# Reading side-chain replacements in a minibinder for an ester cyclase

The target is an ester cyclase from Cyanophyceae.

Target sequence: MSIEQNKAIALRFANECWGTNPNWKKAWDELVSPDLVHYFCSWAEPICGIEANKEFEASLFQGFPDIQQTIKDVIAQEDKVMYRSTLKGTHTGMFMGLPPTGKVVTVNGSFNLLRISDGKIVEWWYEVNLLEVMKQMGVIAEPALK

Starting binder: VTADEWEEQLKYVNKAQVKFLLKIALAAVKDQLARGKITEAEAERMMAEYRKFMLQYFKDEVKKIEAKVKRWKEENS

Here is the predicted structure of the unmutated complex.
Amino acid sequence: MSIEQNKAIALRFANECWGTNPNWKKAWDELVSPDLVHYFCSWAEPICGIEANKEFEASLFQGFPDIQQTIKDVIAQEDKVMYRSTLKGTHTGMFMGLPPTGKVVTVNGSFNLLRISDGKIVEWWYEVNLLEVMKQMGVIAEPALK
Amino acid sequence: VTADEWEEQLKYVNKAQVKFLLKIALAAVKDQLARGKITEAEAERMMAEYRKFMLQYFKDEVKKIEAKVKRWKEENS
């Protein structure tokens, strides 16, 4: 696969595998390996397998049905594509076991590194400041000074 | 919020997050079983190991939260 073909796959993943596409699960089946390994932030264990990852992503789209992703930077070399994106959504549903808060969440730095093999995404490293997300959702607030 | 309320918020989020993480991990084991990658006995063992791991992880995170709040109280006294 060429670098340009790998970039195209990554951009399709970012746009078509997203919850604003009513067929996002089908797009996952087209673009993602059944044996995907997803390293989410600082979690100790990766999320393994396409079906577990669809369930993980479904929680995001349930929590933020209006979530929009805007791709900012894309860098590709060899079998890897990295992209930075911004995210914006309203917490109107259950997200990671947290009941809706009605808050707007804006993320200015969401980072994705994809490894692509035989036209399929096989590994995914994802980073976001999850503490900042929780603060914007209003489920965490730092104490006032004594 | 008070420091005690902040501690409660952090523990609440930790509990919800750990429960969700466990759900996803068990779904991954069940998918491997359904695809014939592992036996039922292997799946049962793996699920038991994930439950044990996540319980210990939860307890460790609670200790980290308590230490974080204690340090904040000391620094802002």

Nothing here is measured in an assay: the structures and all effects on binding are a model's predictions.

## The binder's N-terminus and two helices

What does W6I/F53N do, removing an aromatic ring from each binder helix? The starting design, our first incumbent, has no reliable pose on the target, so its residues have no assignable contacts.

Result: Predicted binding is reduced. The mutant also lacks a reliable pose, so contacts cannot explain the loss.

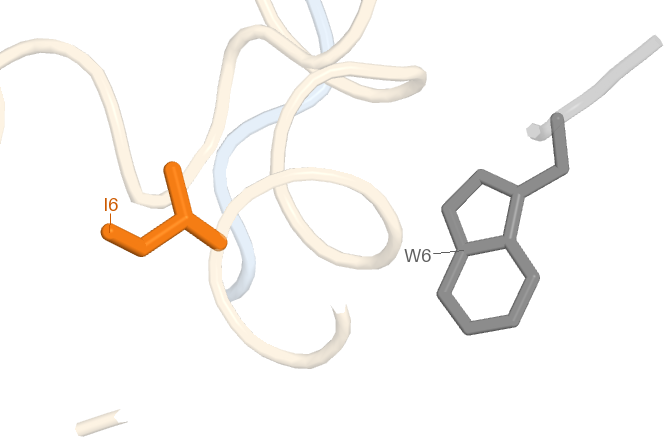
W6I, with the old side chain gray and the new one orange; target residues, blue in the close-ups, are too distant to appear here. Throughout, dashed lines are the polar contacts of just the one model drawn; some don't hold up in repeat predictions, and the text doesn't count them.

How does V13L/A27R fare, enlarging a nonpolar side chain and adding a positive charge in helix 1?

Result: The pair reduces predicted binding, and the binder's placement stays uncertain.

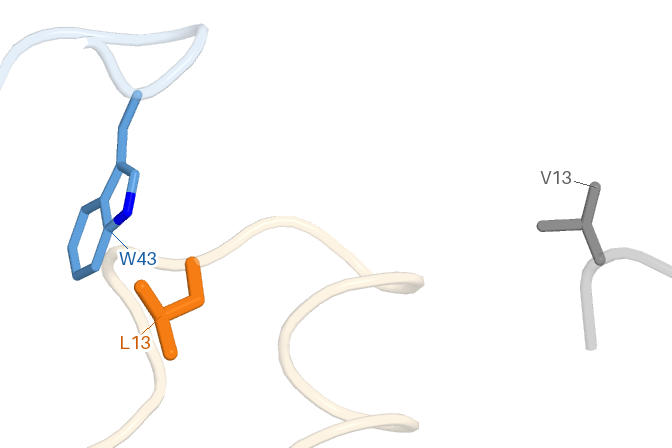
V13L beside target W43.

What follows from I24T/W72M, which puts a small polar residue in helix 1 and a flexible chain in place of a helix 2 ring?

Result: Predicted binding is reduced. Lost nonpolar surface may matter, but there is no dependable structure to check.

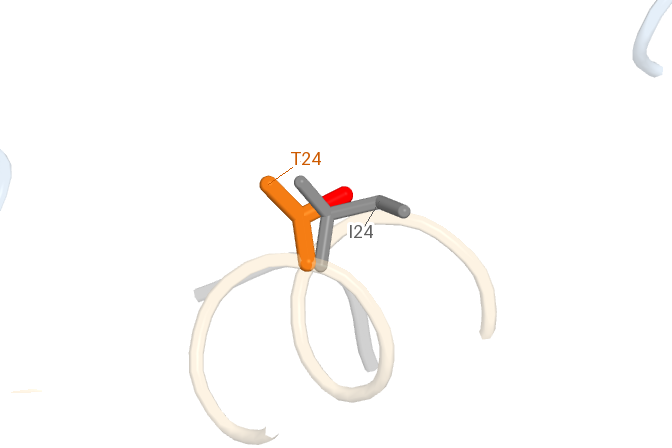
I24T, with no target residue near enough to draw.

What about A28V/F53M, adding a branched side chain to helix 1 and removing a ring from helix 2?

Result: This mutant has reduced predicted binding, with no trustworthy contacts to say why.

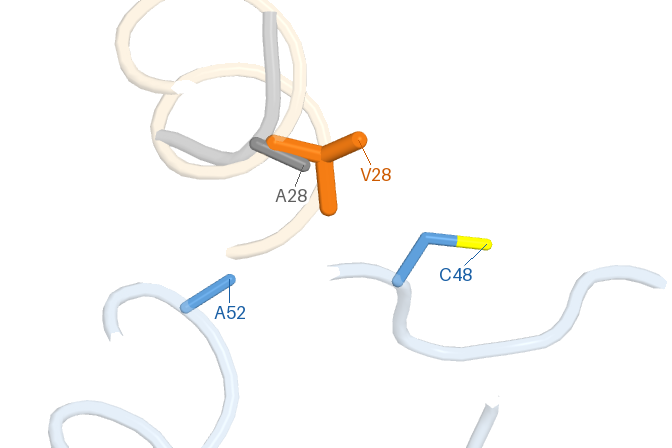
A28V near target C48 and A52.

Does leucine suit both the binder's N-terminal loop and early helix 1, as in V1L/W6L?

Result: Predicted binding is reduced, and the pose remains unresolved.

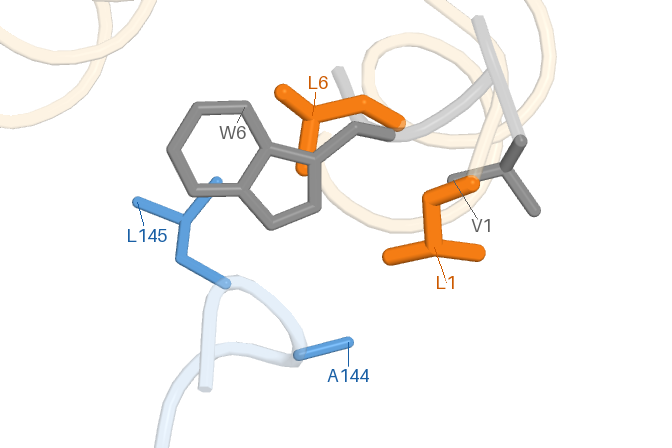
V1L/W6L with target A144 and L145.

How does Q9K/L10F compare, setting a positive charge beside a new ring in helix 1?

Result: With these replacements predicted binding is reduced. Neither can be singled out as the cause.

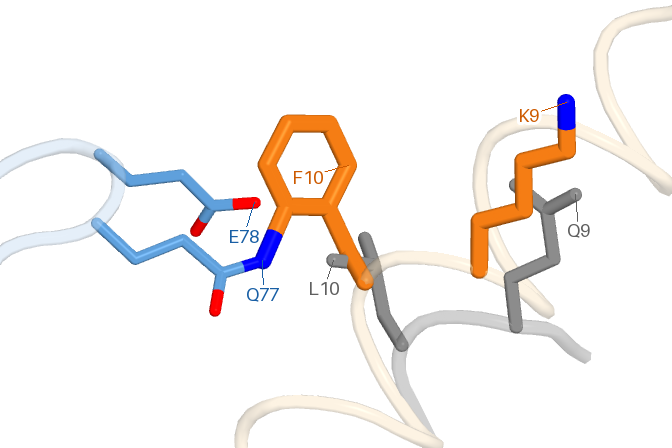
Q9K/L10F with target Q77 and E78.

What if binder positions 1 and 6 both take phenylalanine, in V1F/W6F?

Result: Predicted binding is reduced. Every mutant lacking binder W6 loses ground, which suggests a preference for tryptophan, although each carries a second replacement.

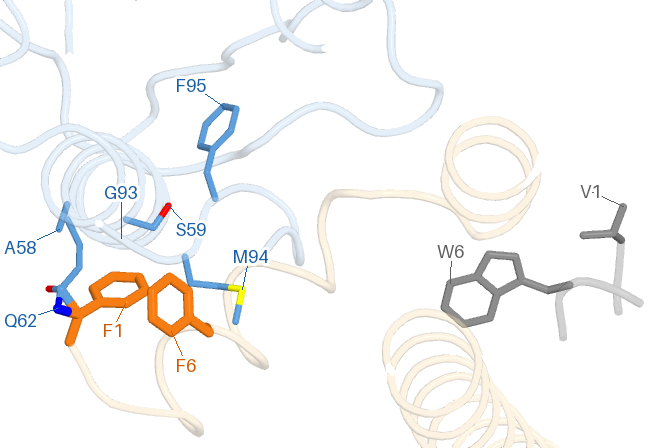
V1F/W6F with target residues including S59, Q62, M94 and F95.

What comes of adding two hydroxyl groups to the middle of helix 1 with F20Y/I24T?

Result: The model predicts reduced binding. Hydroxyls are costly to bury without a partner, but with no settled pose that explanation is a guess.

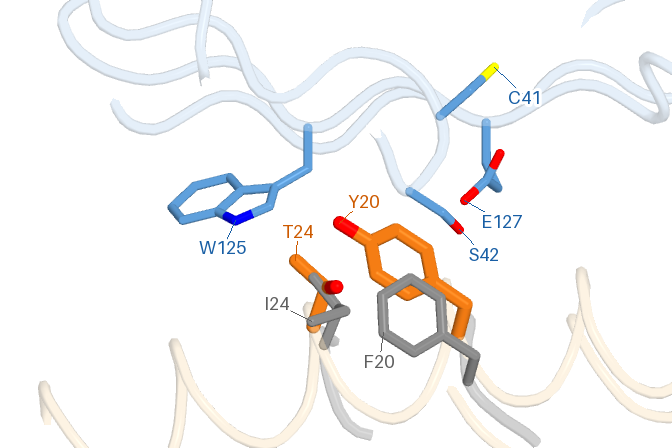
F20Y/I24T with target C41, S42, W125 and E127.

And V1I/Q9L, which makes the binder's N-terminal end more hydrophobic?

Result: Predicted binding is reduced, with no firm pose to interpret. The starting design is still the incumbent.

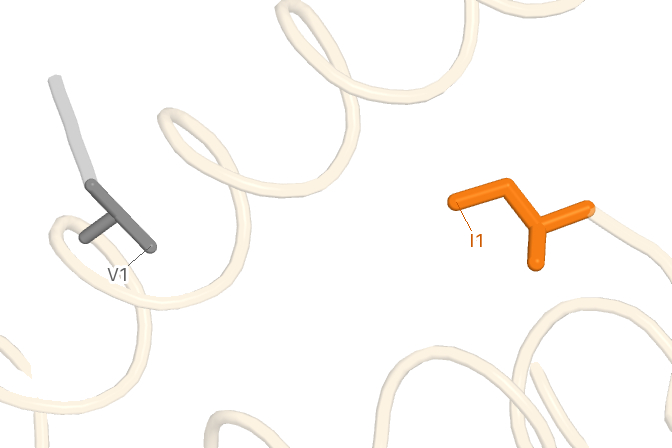
V1I, with no target residue in drawing range.

## The middle of helix 1 and its neighbours

What happens with L21Q/I24L, which makes one helix 1 position polar and moves the branch point of another? Neither old residue has assignable contacts.

Result: Predicted binding is greatly improved, and this mutant becomes the incumbent, with a well-defined pose. Binder L24 nestles against target W43, I47, E55 and F56. Binder Q21 lies against target W43 and hydrogen-bonds to the backbone of target A44.

Leucine favors a helix more than isoleucine does and may fit this largely nonpolar patch better, while glutamine offers both packing surface and a polar tip. The replacements arrive together, so neither earns the credit alone.

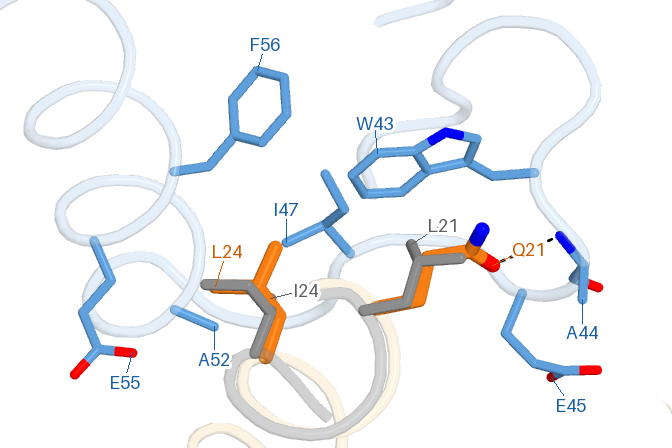
L21Q/I24L among target residues including W43, A44, I47, E55 and F56.

How does the new incumbent respond to A28V/F53Y? Binder A28 rests on target C48, and binder F53, in helix 2, meets target A44 and E45.

Result: Predicted binding is sharply reduced. Binder V28 still meets target C48, while binder Y53 packs against and hydrogen-bonds to target E45 but leaves target A44. These modest shifts do not explain so large a loss. Both mutants containing A28V fare worse, so valine's bulk or weaker helix preference may contribute.

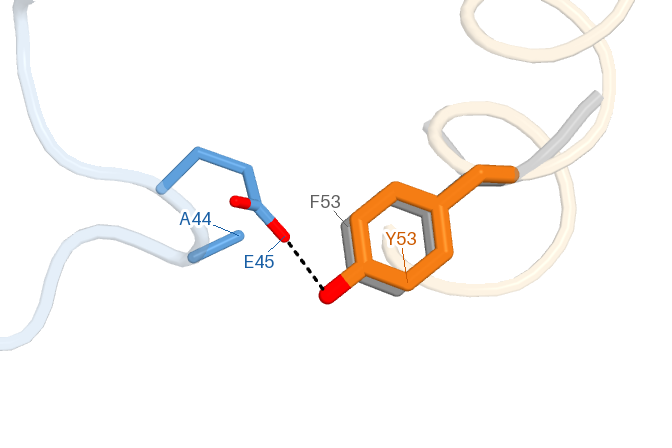
F53Y beside target A44 and E45.

What does swapping polarity with Q9L/V13S do? Binder Q9 touches target I140 and hydrogen-bonds to the backbone of target A141, while binder V13 sits against target M134, V139 and I140.

Result: Predicted binding is greatly reduced, and the pose becomes uncertain. Leucine's side chain cannot make that hydrogen bond, and serine is probably a poor partner for three nonpolar residues.

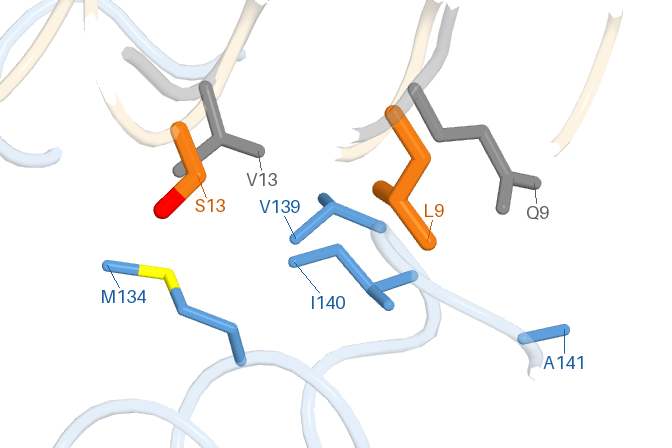
Q9L/V13S overlaid on the incumbent's pose, with target M134, V139, I140 and A141.

Where does L24P/M54F lead? Binder L24 contacts target W43, I47, E55 and F56, whereas binder M54, in helix 2, makes no consistent contact.

Result: The pair strongly reduces predicted binding and leaves no reliable pose. Proline is the likelier cause, since it gives up leucine's reach and lacks the backbone NH needed in mid-helix.

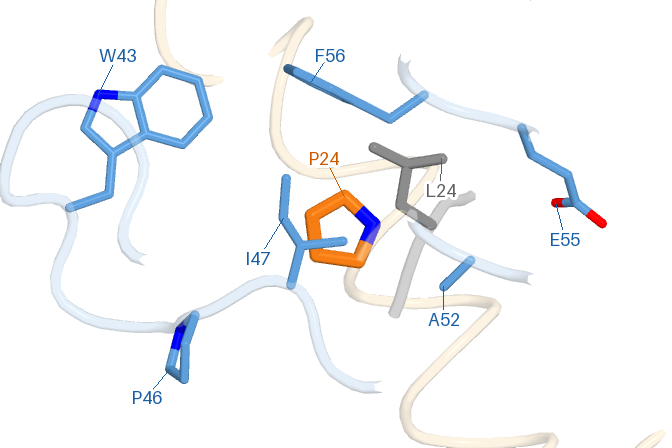
L24P with target residues including W43, I47, E55 and F56.

What if the polar group moves one position along helix 1, in F20N/Q21M? Binder F20 lies against target W43, F56, S59 and M96, and binder Q21 engages target W43 and the A44 backbone.

Result: Predicted binding is greatly reduced, and the binder sits differently. Its N20 only grazes target S42 and E127, while its M21 meets target M82, F111 and E127. Losing the ring plausibly removes an anchor of the incumbent's pose, though methionine may also encourage the move.

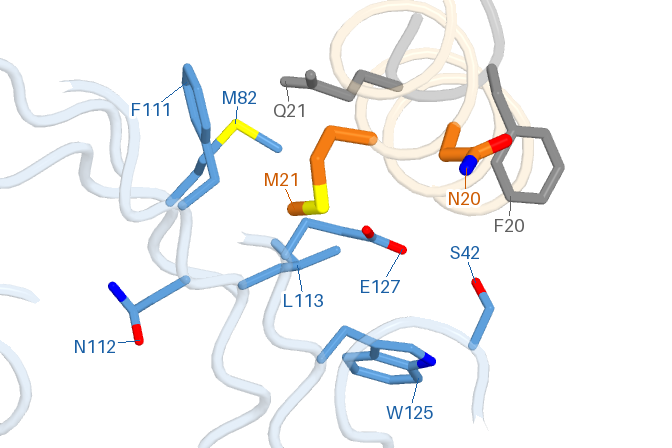
F20N/Q21M with target residues including S42, M82, F111 and E127.

What is the effect of trimming two side chains with F20A/Y57F? Binder F20 occupies the patch around target W43 and F56, and binder Y57, in helix 2, rests on target A44.

Result: Predicted binding is much reduced, and the binder can no longer be placed with confidence. Position 57 loses only a hydroxyl, so suspicion falls on the missing ring at 20, consistent with the F20N mutant.

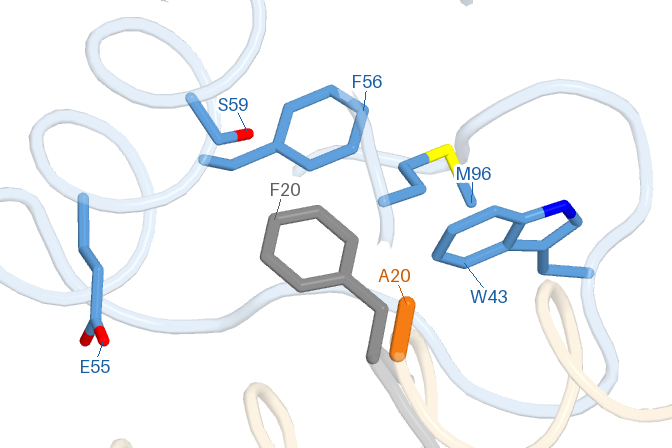
F20A with target W43, E55, F56, S59 and M96.

## The far end of helix 1

How does A27L/R35P fare? Binder A27 just brushes target A52 and E55, and binder R35 forms a salt bridge with target D35.

Result: Predicted binding is heavily reduced, with no dependable pose. Proline cannot form the salt bridge and may distort the helix end, which could mask whatever leucine does at 27.

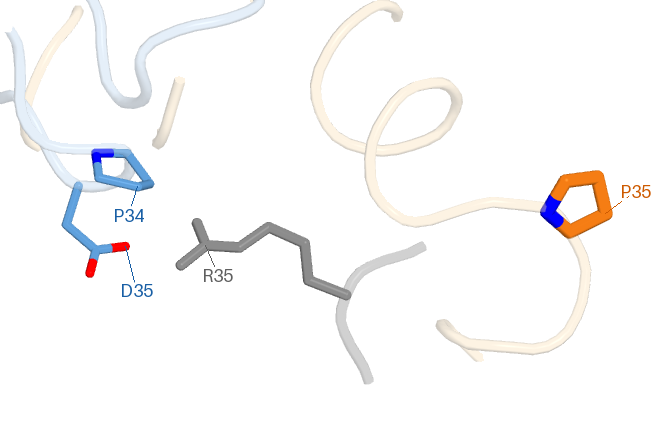
R35P overlaid on the incumbent's pose, near target P34 and D35.

What about shortening one side chain and lengthening another with A28G/D31E? Binder A28 contacts target C48, and binder D31 contacts target E51.

Result: Predicted binding is essentially unchanged, so the incumbent stays. Binder G28 only skims target C48 and A52. Binder E31 lies against target G49 and E51 and hydrogen-bonds to the backbone of target I50, E51 and A52, while binder Y50 gains contact with target E45. The new bonds may be offset by glycine's weaker packing and greater flexibility.

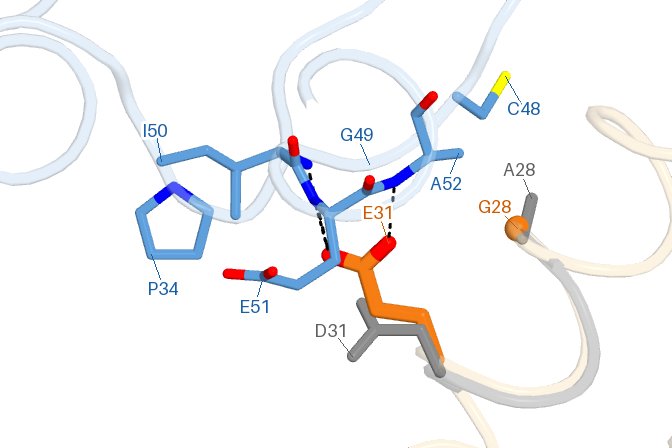
A28G/D31E with target P34 and C48 through A52.

What does A27I/M54Y bring, with a larger side chain in each helix? Binder A27 scarcely reaches target A52 and E55, and binder M54 has no steady partner on the target.

Result: Predicted binding is improved, and the mutant becomes the incumbent. Binder I27 packs against target E51, A52 and E55, while binder Y54 lightly touches target A44 and E45. Binder K23 gains packing with target E55, and binder L24 with target A52, though binder Q21 loses its hydrogen bond to the target A44 backbone.

Isoleucine probably fills space beside the target's alanine and the carbon stems of its glutamates, but its effect is not separated from the tyrosine's.

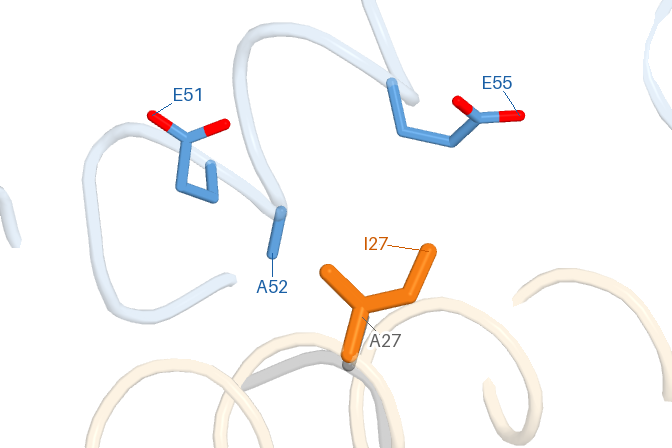
A27I with target E51, A52 and E55.

## The interface as a whole

The best design overall carries L21Q/I24L/A27I/M54Y, and its predicted binding is greatly improved over the start.

Final binder: VTADEWEEQLKYVNKAQVKFQLKLALIAVKDQLARGKITEAEAERMMAEYRKFYLQYFKDEVKKIEAKVKRWKEENS

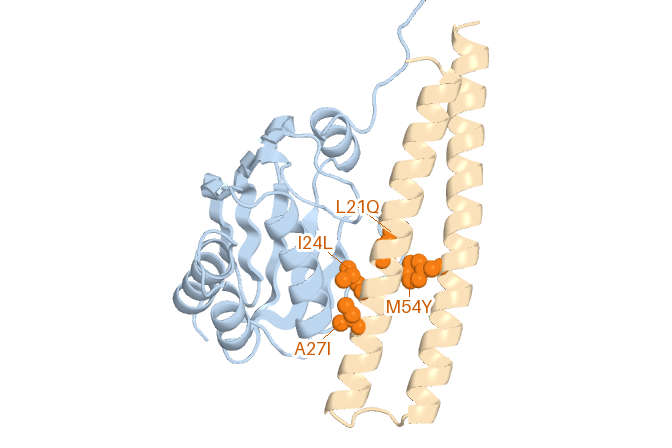
The final complex, with the target pale blue, the binder pale orange and side chains that differ from the start as orange spheres.

The predictions favor a nonpolar centre on binder helix 1: an aromatic F20 and an aliphatic L24 against target W43 and F56, with Q21 alongside and I27 reaching target A52. Charged binder residues flank it, K23 pairing with target E55 and R35 with target D35. A small alanine appears to suit binder position 28, opposite target C48.

Toward the target's C-terminal loop, the favored binder offers nonpolar L10 and V13 to target I140, a hydrogen-bonding Q9 to the target A141 backbone, and the rings of W6 and W72 to target P143. From helix 2, aromatic F53 and Y57 cover target A44.

Because every mutant pairs two replacements, advice on single positions is inferred. The predictions argue against proline in helix 1, small or polar side chains at binder positions 13, 20 and 24, and valine at 28. They favor keeping the nonpolar packing and the helix intact over simply adding hydrogen bonds.